Engineer: The target is the sulfur reduction protein DsrE from the Asgard group: MTKLTVMIFEAPYGREKAYTALRFALTALTDGHEVTVILIQDGVYLAKNKQDPAEYPNTYEYLQMAIEEGLKIIVCGVCCQARGINKDELMDEAVIVGMHEIVDACGKSENTISF

The starting design is a 66-residue minibinder: MSEKEIWRELMQEMRRKLRQIKEQFRQMERAGVSPEERWRWHARQMDELFRDHFREFAERVERARQ

Folding the sequences together gives this model.
């Protein structure tokens, strides 16, 4: 069992990096790894609740699957504030954190991969 | 059937297949299959899972539009 962190910088939908990051995370979770996803910059949009995009594949549902498999989610609070995203617009599973928690999560993981 | 309904059905199928992959992986581990062999098998299963899911979605959406 390995503890991994996955940083996601790009918004879902219209770009494949967030989808690829979730595919990676889901594969790692089902391989028996612990995975924390760190949502930063535009990646914070992935943590919005009640997403119902018209575009398929629906990255939000892959996120839901990863959560079912034990994914931990931390999201940059400053990045949310910069984008006008309030706490009540975020899914309950997302923990709003500051930079020191992000650094701590990366420092406690065996590997950090960025998308 | 709408694209949303098609997608949700395929997500349920994907969840079922994922549980099967997890169970088989655990069985291989208990049976002493090497980590390298288990990992390669798992990677192939996950690749096929996603590929089949997208292919099936595209095919069903196309039929529903005809």

Where is the site?

Analyst: It spans a helical stretch of the target from Glu16 to Asp31, a loop from Asp52 to Asn58, and another helical stretch from Glu61 to Glu69. Every structure and outcome here is computed, not measured.

Engineer: The two-helix binder starts without a reliable pose. With proline in place of Glu3 and aspartate in place of Arg51, is it predicted to bind more or less avidly?

Analyst: More avidly, so this becomes the working design. Pro3, in the first helix, grazes target Tyr56; Asp51, in the second, grazes target Arg23. Removing a positive charge near Arg23 may help, but neither mutation is isolated.

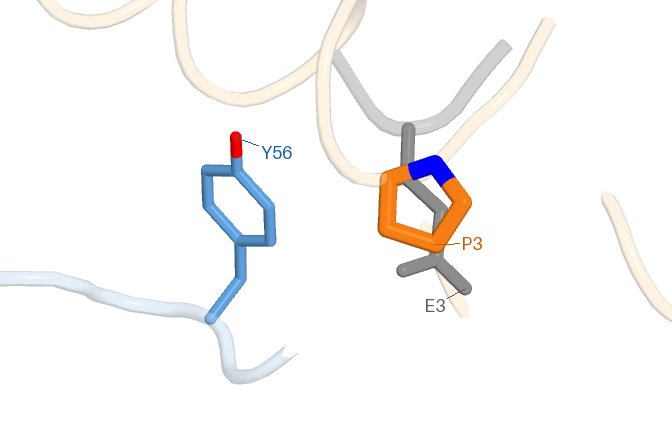
Proline in place of Glu3 near target Tyr56, with the old side chain gray, the new orange and target residues blue. These views use one predicted model apiece and draw its polar contacts as dashes; the text counts only contacts that most of the models share.

Engineer: Binder Phe50 rests against target Tyr19, Arg23, Leu26 and Tyr62. Could isoleucine in its place cost some grip?

Analyst: Yes, the predicted grip loosens, and no dependable pose remains. Isoleucine probably cannot fill the space that the flat ring occupies.

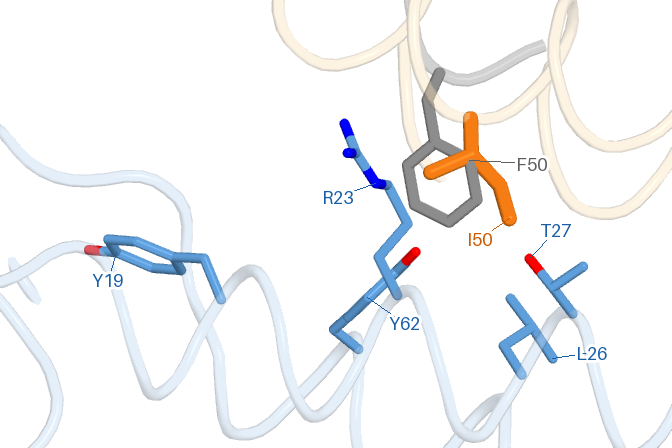
Isoleucine in place of Phe50, with target Tyr19, Arg23, Leu26 and Tyr62.

Engineer: Binder Lys4 pairs with target Asp52 and touches Tyr56, while binder Met46 lies against target Leu26 and Thr27. Characterise valine in place of Lys4 with tyrosine in place of Met46.

Analyst: Impaired binding is predicted, with no clear pose. Either the lost salt bridge or tyrosine's bulk could be responsible.

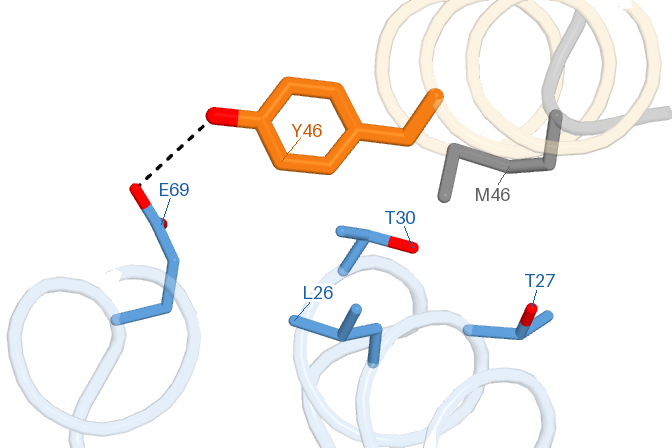
Tyrosine in place of Met46, with target Leu26, Thr27, Thr30 and Glu69.

Engineer: Binder Lys22 touches target Thr30 and pairs with Glu69. How avid is a variant with aspartate in place of Lys22 and arginine in place of Lys4, Asp52's partner?

Analyst: Far less avid in the prediction, and its placement is uncertain. Aspartate may repel Glu69, though the arginine could also contribute.

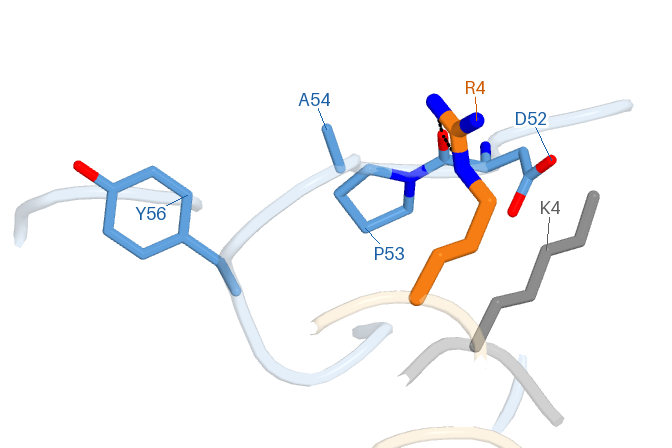
Arginine in place of Lys4, with target Asp52 and Tyr56.

Engineer: Binder Arg15 touches target Met65 and pairs with Glu68. Could tyrosine in its place, with asparagine in place of Met46 beside target Leu26, weaken the hold?

Analyst: Yes, the modelled hold weakens, without a settled pose. One mutation removes a charge and the other a greasy side chain, so either might matter.

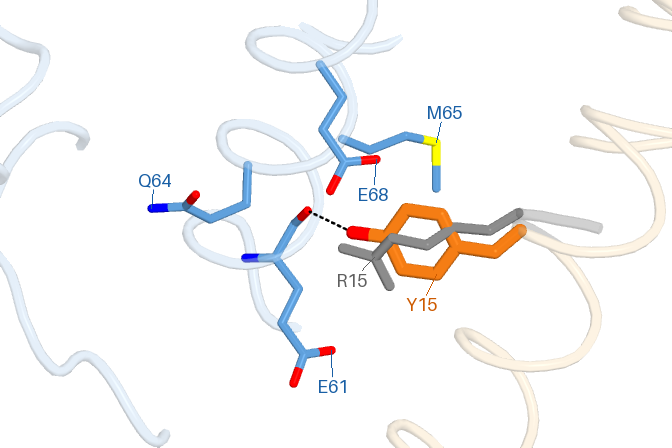
Tyrosine in place of Arg15, with target Glu61, Met65 and Glu68.

Engineer: Characterise glutamine in place of that same Arg15, alone.

Analyst: Predicted binding is greatly impaired, and no convincing pose emerges. Glutamine is polar but neutral, which suggests that the positive charge facing Glu68 matters.

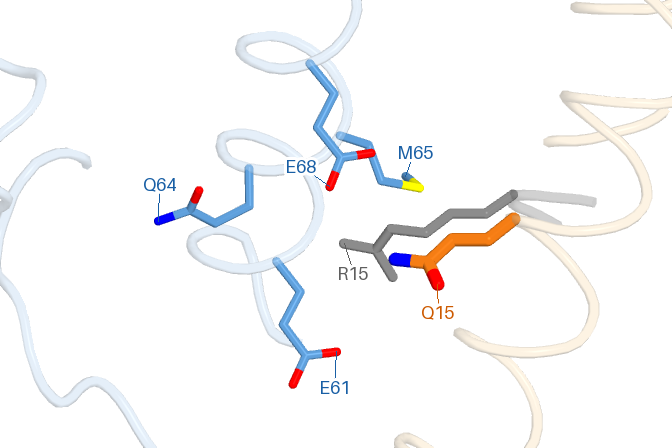
Glutamine in place of Arg15, with target Glu61, Met65 and Glu68.

Engineer: Take tryptophan in place of Lys4, by target Asp52, with tyrosine in place of Met46, by target Leu26. More avid or less?

Analyst: Far less, as computed, with no trustworthy pose. Large rings may fit poorly at either position.

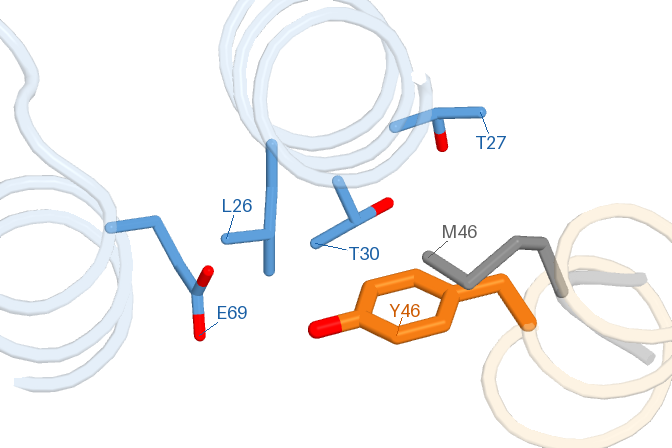
Tyrosine in place of Met46, with target Leu26 and Thr27.

Engineer: Could glycine alone in place of Lys4, facing target Asp52 and Tyr56, loosen the grip?

Analyst: Yes, the expected grip loosens, and the pose becomes unreliable. Glycine cannot form the salt bridge and may also destabilise the helix.

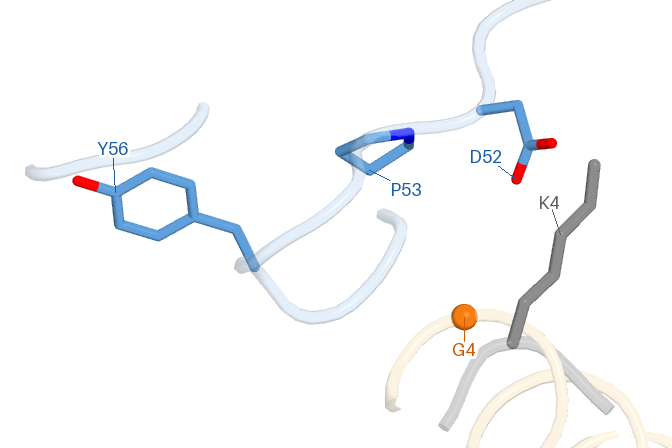
Glycine in place of Lys4, with target Asp52, Pro53 and Tyr56.

Engineer: Binder Trp7 lies across target Tyr56, Pro57, Asn58 and Tyr62. Characterise methionine in its place.

Analyst: Predicted binding is about unchanged, and the working design keeps tryptophan. Methionine retains only Tyr56, and binder Leu18 loses target Leu26. The contacts don't explain this tolerance.

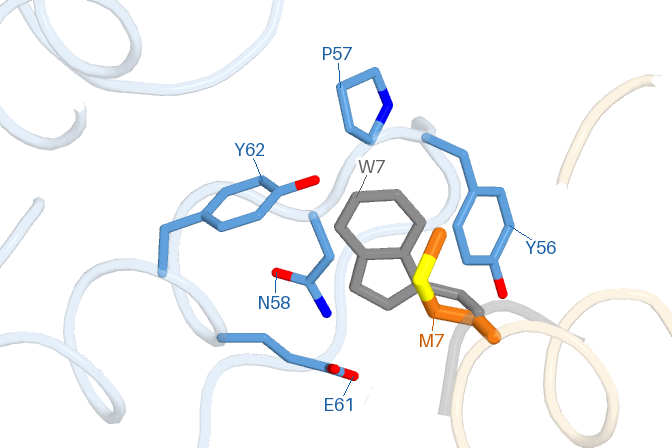
Methionine in place of Trp7, with target Tyr56, Pro57, Asn58 and Tyr62.

Engineer: Binder Leu18 touches target Leu26, Thr30 and Glu69. Is binding more or less avid with asparagine in its place and histidine in place of Arg15, Glu68's partner?

Analyst: Less avid, by prediction, with no firm pose. Histidine is shorter than arginine and mostly neutral, while asparagine makes a nonpolar position polar; either could hurt.

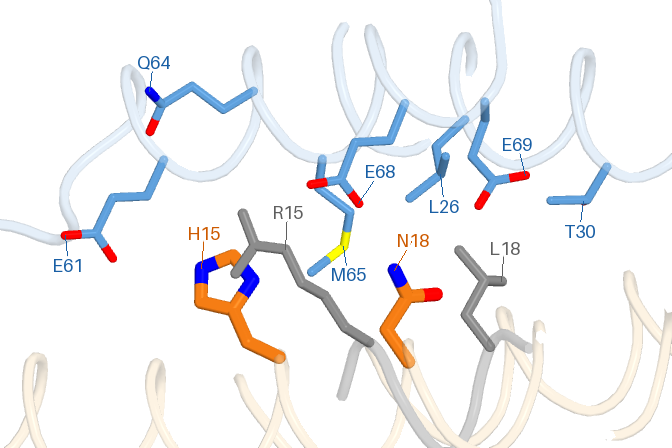
Asparagine in place of Leu18 and histidine in place of Arg15, with target Leu26, Thr30, Met65, Glu68 and Glu69.

Engineer: Binder His53 leans on target Tyr62 and hydrogen-bonds to it. Could phenylalanine in its place cost grip?

Analyst: Yes, the modelled grip loosens greatly, leaving no credible pose. A larger rigid ring may be hard to accommodate beside Tyr62.

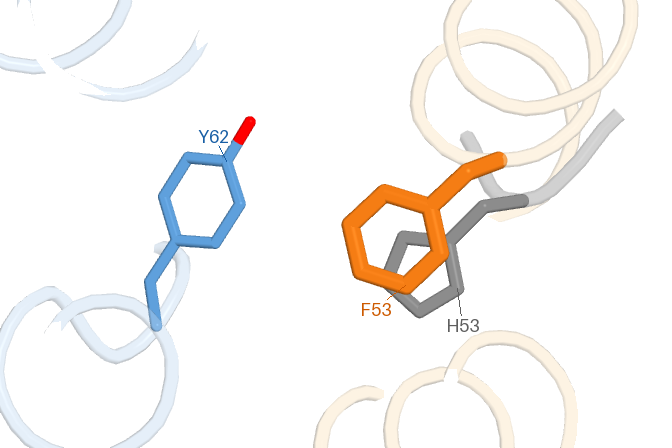
Phenylalanine in place of His53, with target Tyr62.

Engineer: Binder Phe54 contacts target Tyr19, Pro57 and Tyr62. Characterise lysine in its place.

Analyst: Improved binding is predicted, and Lys54 joins the working design. It keeps Tyr19 and forms a salt bridge with target Glu16, a plausible source of the gain. Binder Pro3 and Lys4 add contacts with the target loop, while Trp7 and Leu18 shed some packing.

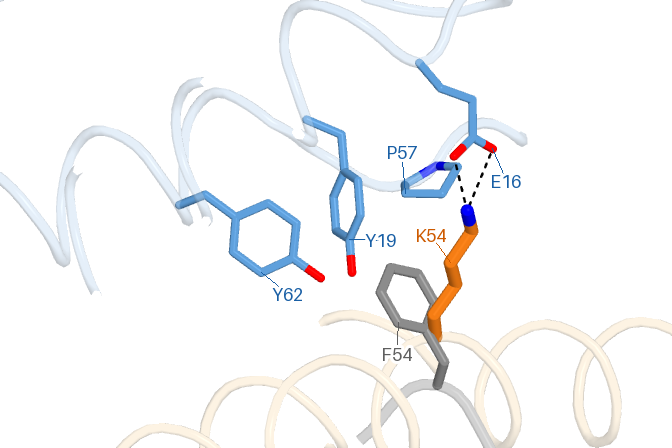
Lysine in place of Phe54, with target Glu16, Tyr19, Pro57 and Tyr62.

Engineer: Binder Lys22 still pairs with target Glu69. Is arginine in its place more or less avid?

Analyst: About equally avid, as computed, so lysine stays. Arginine keeps the salt bridge, suggesting that either positive residue serves. Binder Trp7 and Leu18 regain contacts, but Pro3 and Lys4 lose some and Lys54 loses its bridge.

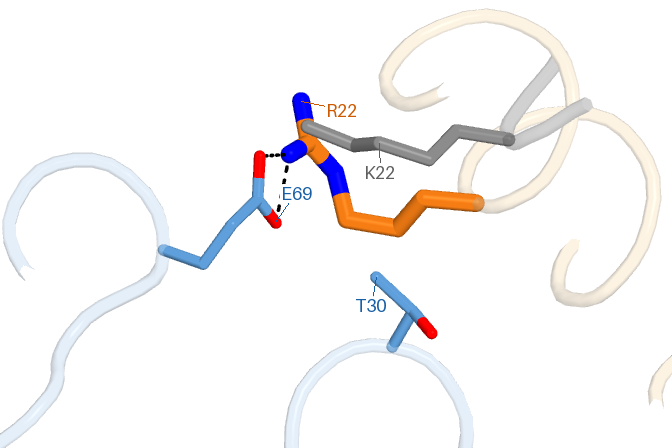
Arginine in place of Lys22, with target Thr30 and Glu69.

Engineer: Binder Asp51 now forms a salt bridge with target Arg23. Could proline in its place weaken the hold?

Analyst: Yes, the predicted hold weakens. Proline only brushes Arg23, and several first-helix contacts shift. The lost charge and a distorted helix are both plausible causes.

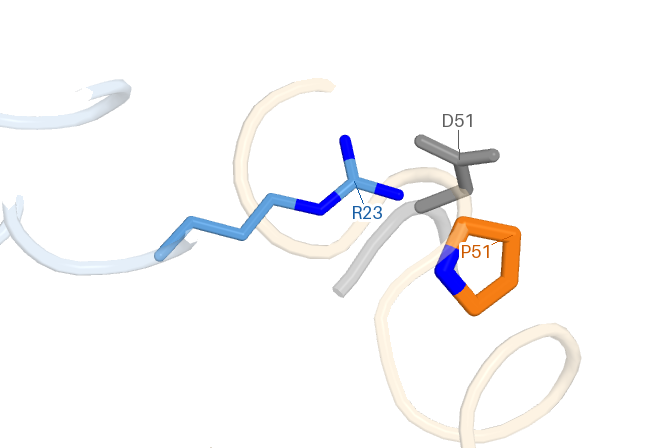
Proline in place of Asp51, with target Arg23.

Engineer: Binder Met11 touches target Glu61 and Met65, and Phe50 still sits among target Tyr19, Arg23, Leu26 and Tyr62. Characterise arginine in place of Met11 with tryptophan in place of Phe50.

Analyst: Impaired binding is expected. Arg11 pairs with Glu61 but leaves Met65, as does binder Arg15. Trp50 keeps the same partners, while binder Trp7 trades target Asn58 and Tyr62 for Glu55 and Tyr56. Lost packing on Met65 or crowding by Trp50 may outweigh the new bridge.

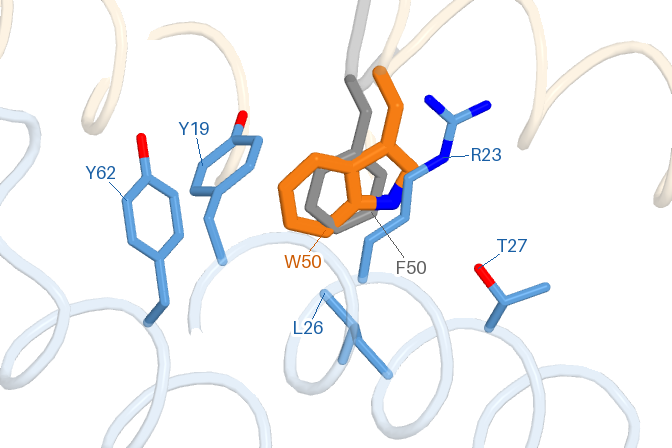
Tryptophan in place of Phe50, with target Tyr19, Arg23, Leu26 and Tyr62.

Engineer: Binder Met14 lies against target Tyr62 and Met65. Does a variant with phenylalanine in its place bind more or less avidly?

Analyst: Far more avidly in the prediction, and it becomes the working design. Phe14 keeps both partners and reaches target Leu26, probably filling this hydrophobic patch more completely.

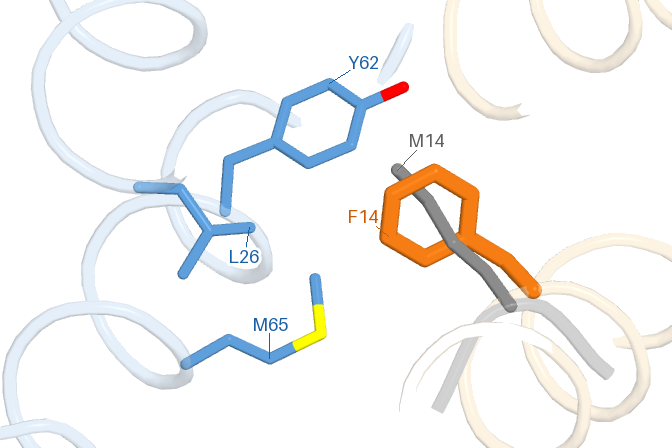
Phenylalanine in place of Met14, with target Leu26, Tyr62 and Met65.

Engineer: Binder Arg30 has no lasting target contact, and His53 still hydrogen-bonds to target Tyr62. Could alanine in place of Arg30 with methionine in place of His53 cost grip?

Analyst: No, the modelled grip tightens, and both are kept. Ala30 makes no consistent contact and Met53 only skims Tyr62, so the contacts don't explain the gain, and neither mutation can take sole credit. The hydrogen bond appears dispensable here; flexible methionine may fit where phenylalanine does not.

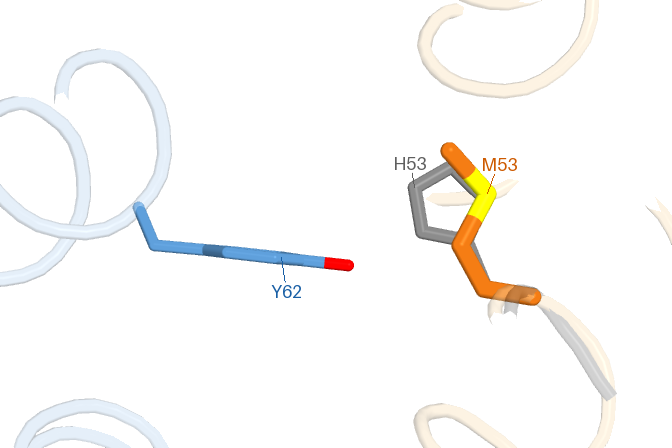
Methionine in place of His53, with target Tyr62.

Engineer: Which design is best overall?

Analyst: That last variant: MSPKEIWRELMQEFRRKLRQIKEQFRQMEAAGVSPEERWRWHARQMDELFDDMKREFAERVERARQ

It carries Pro3, Phe14, Ala30, Asp51, Met53 and Lys54. Its interface is confidently modelled, and it is predicted to bind far better than the start.

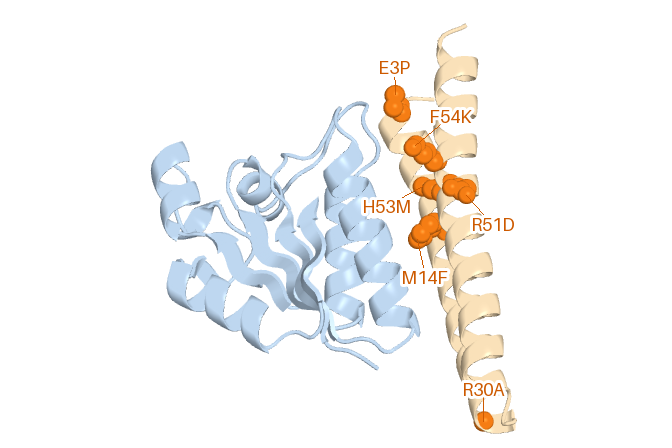
The whole final complex, with the target pale blue, the binder pale orange and side chains that differ from the start as orange spheres.

Engineer: What does this target want from a binder?

Analyst: The predictions favor a hydrophobic centre over target Tyr19, Leu26, Tyr62 and Met65, supplied by binder Phe14 and Phe50 with Met11 and Met46 alongside. Position 7 accepts tryptophan or methionine.

Around that centre they favor complementary charges: positive binder residues at 4, 15, 22 and 54 facing target Asp52, Glu68, Glu69 and Glu16 respectively, and binder Asp47 and Asp51 facing target Arg23. Binder Trp39 and His42 hydrogen-bond to target Asp31 and Thr30, though, like Asp47, they are never varied.

They disfavor glycine at 4, neutral glutamine at 15, isoleucine at 50, proline at 51 and phenylalanine at 53. An acid at 22 and replacements for Met46 also look unpromising, but that evidence comes only from paired mutations.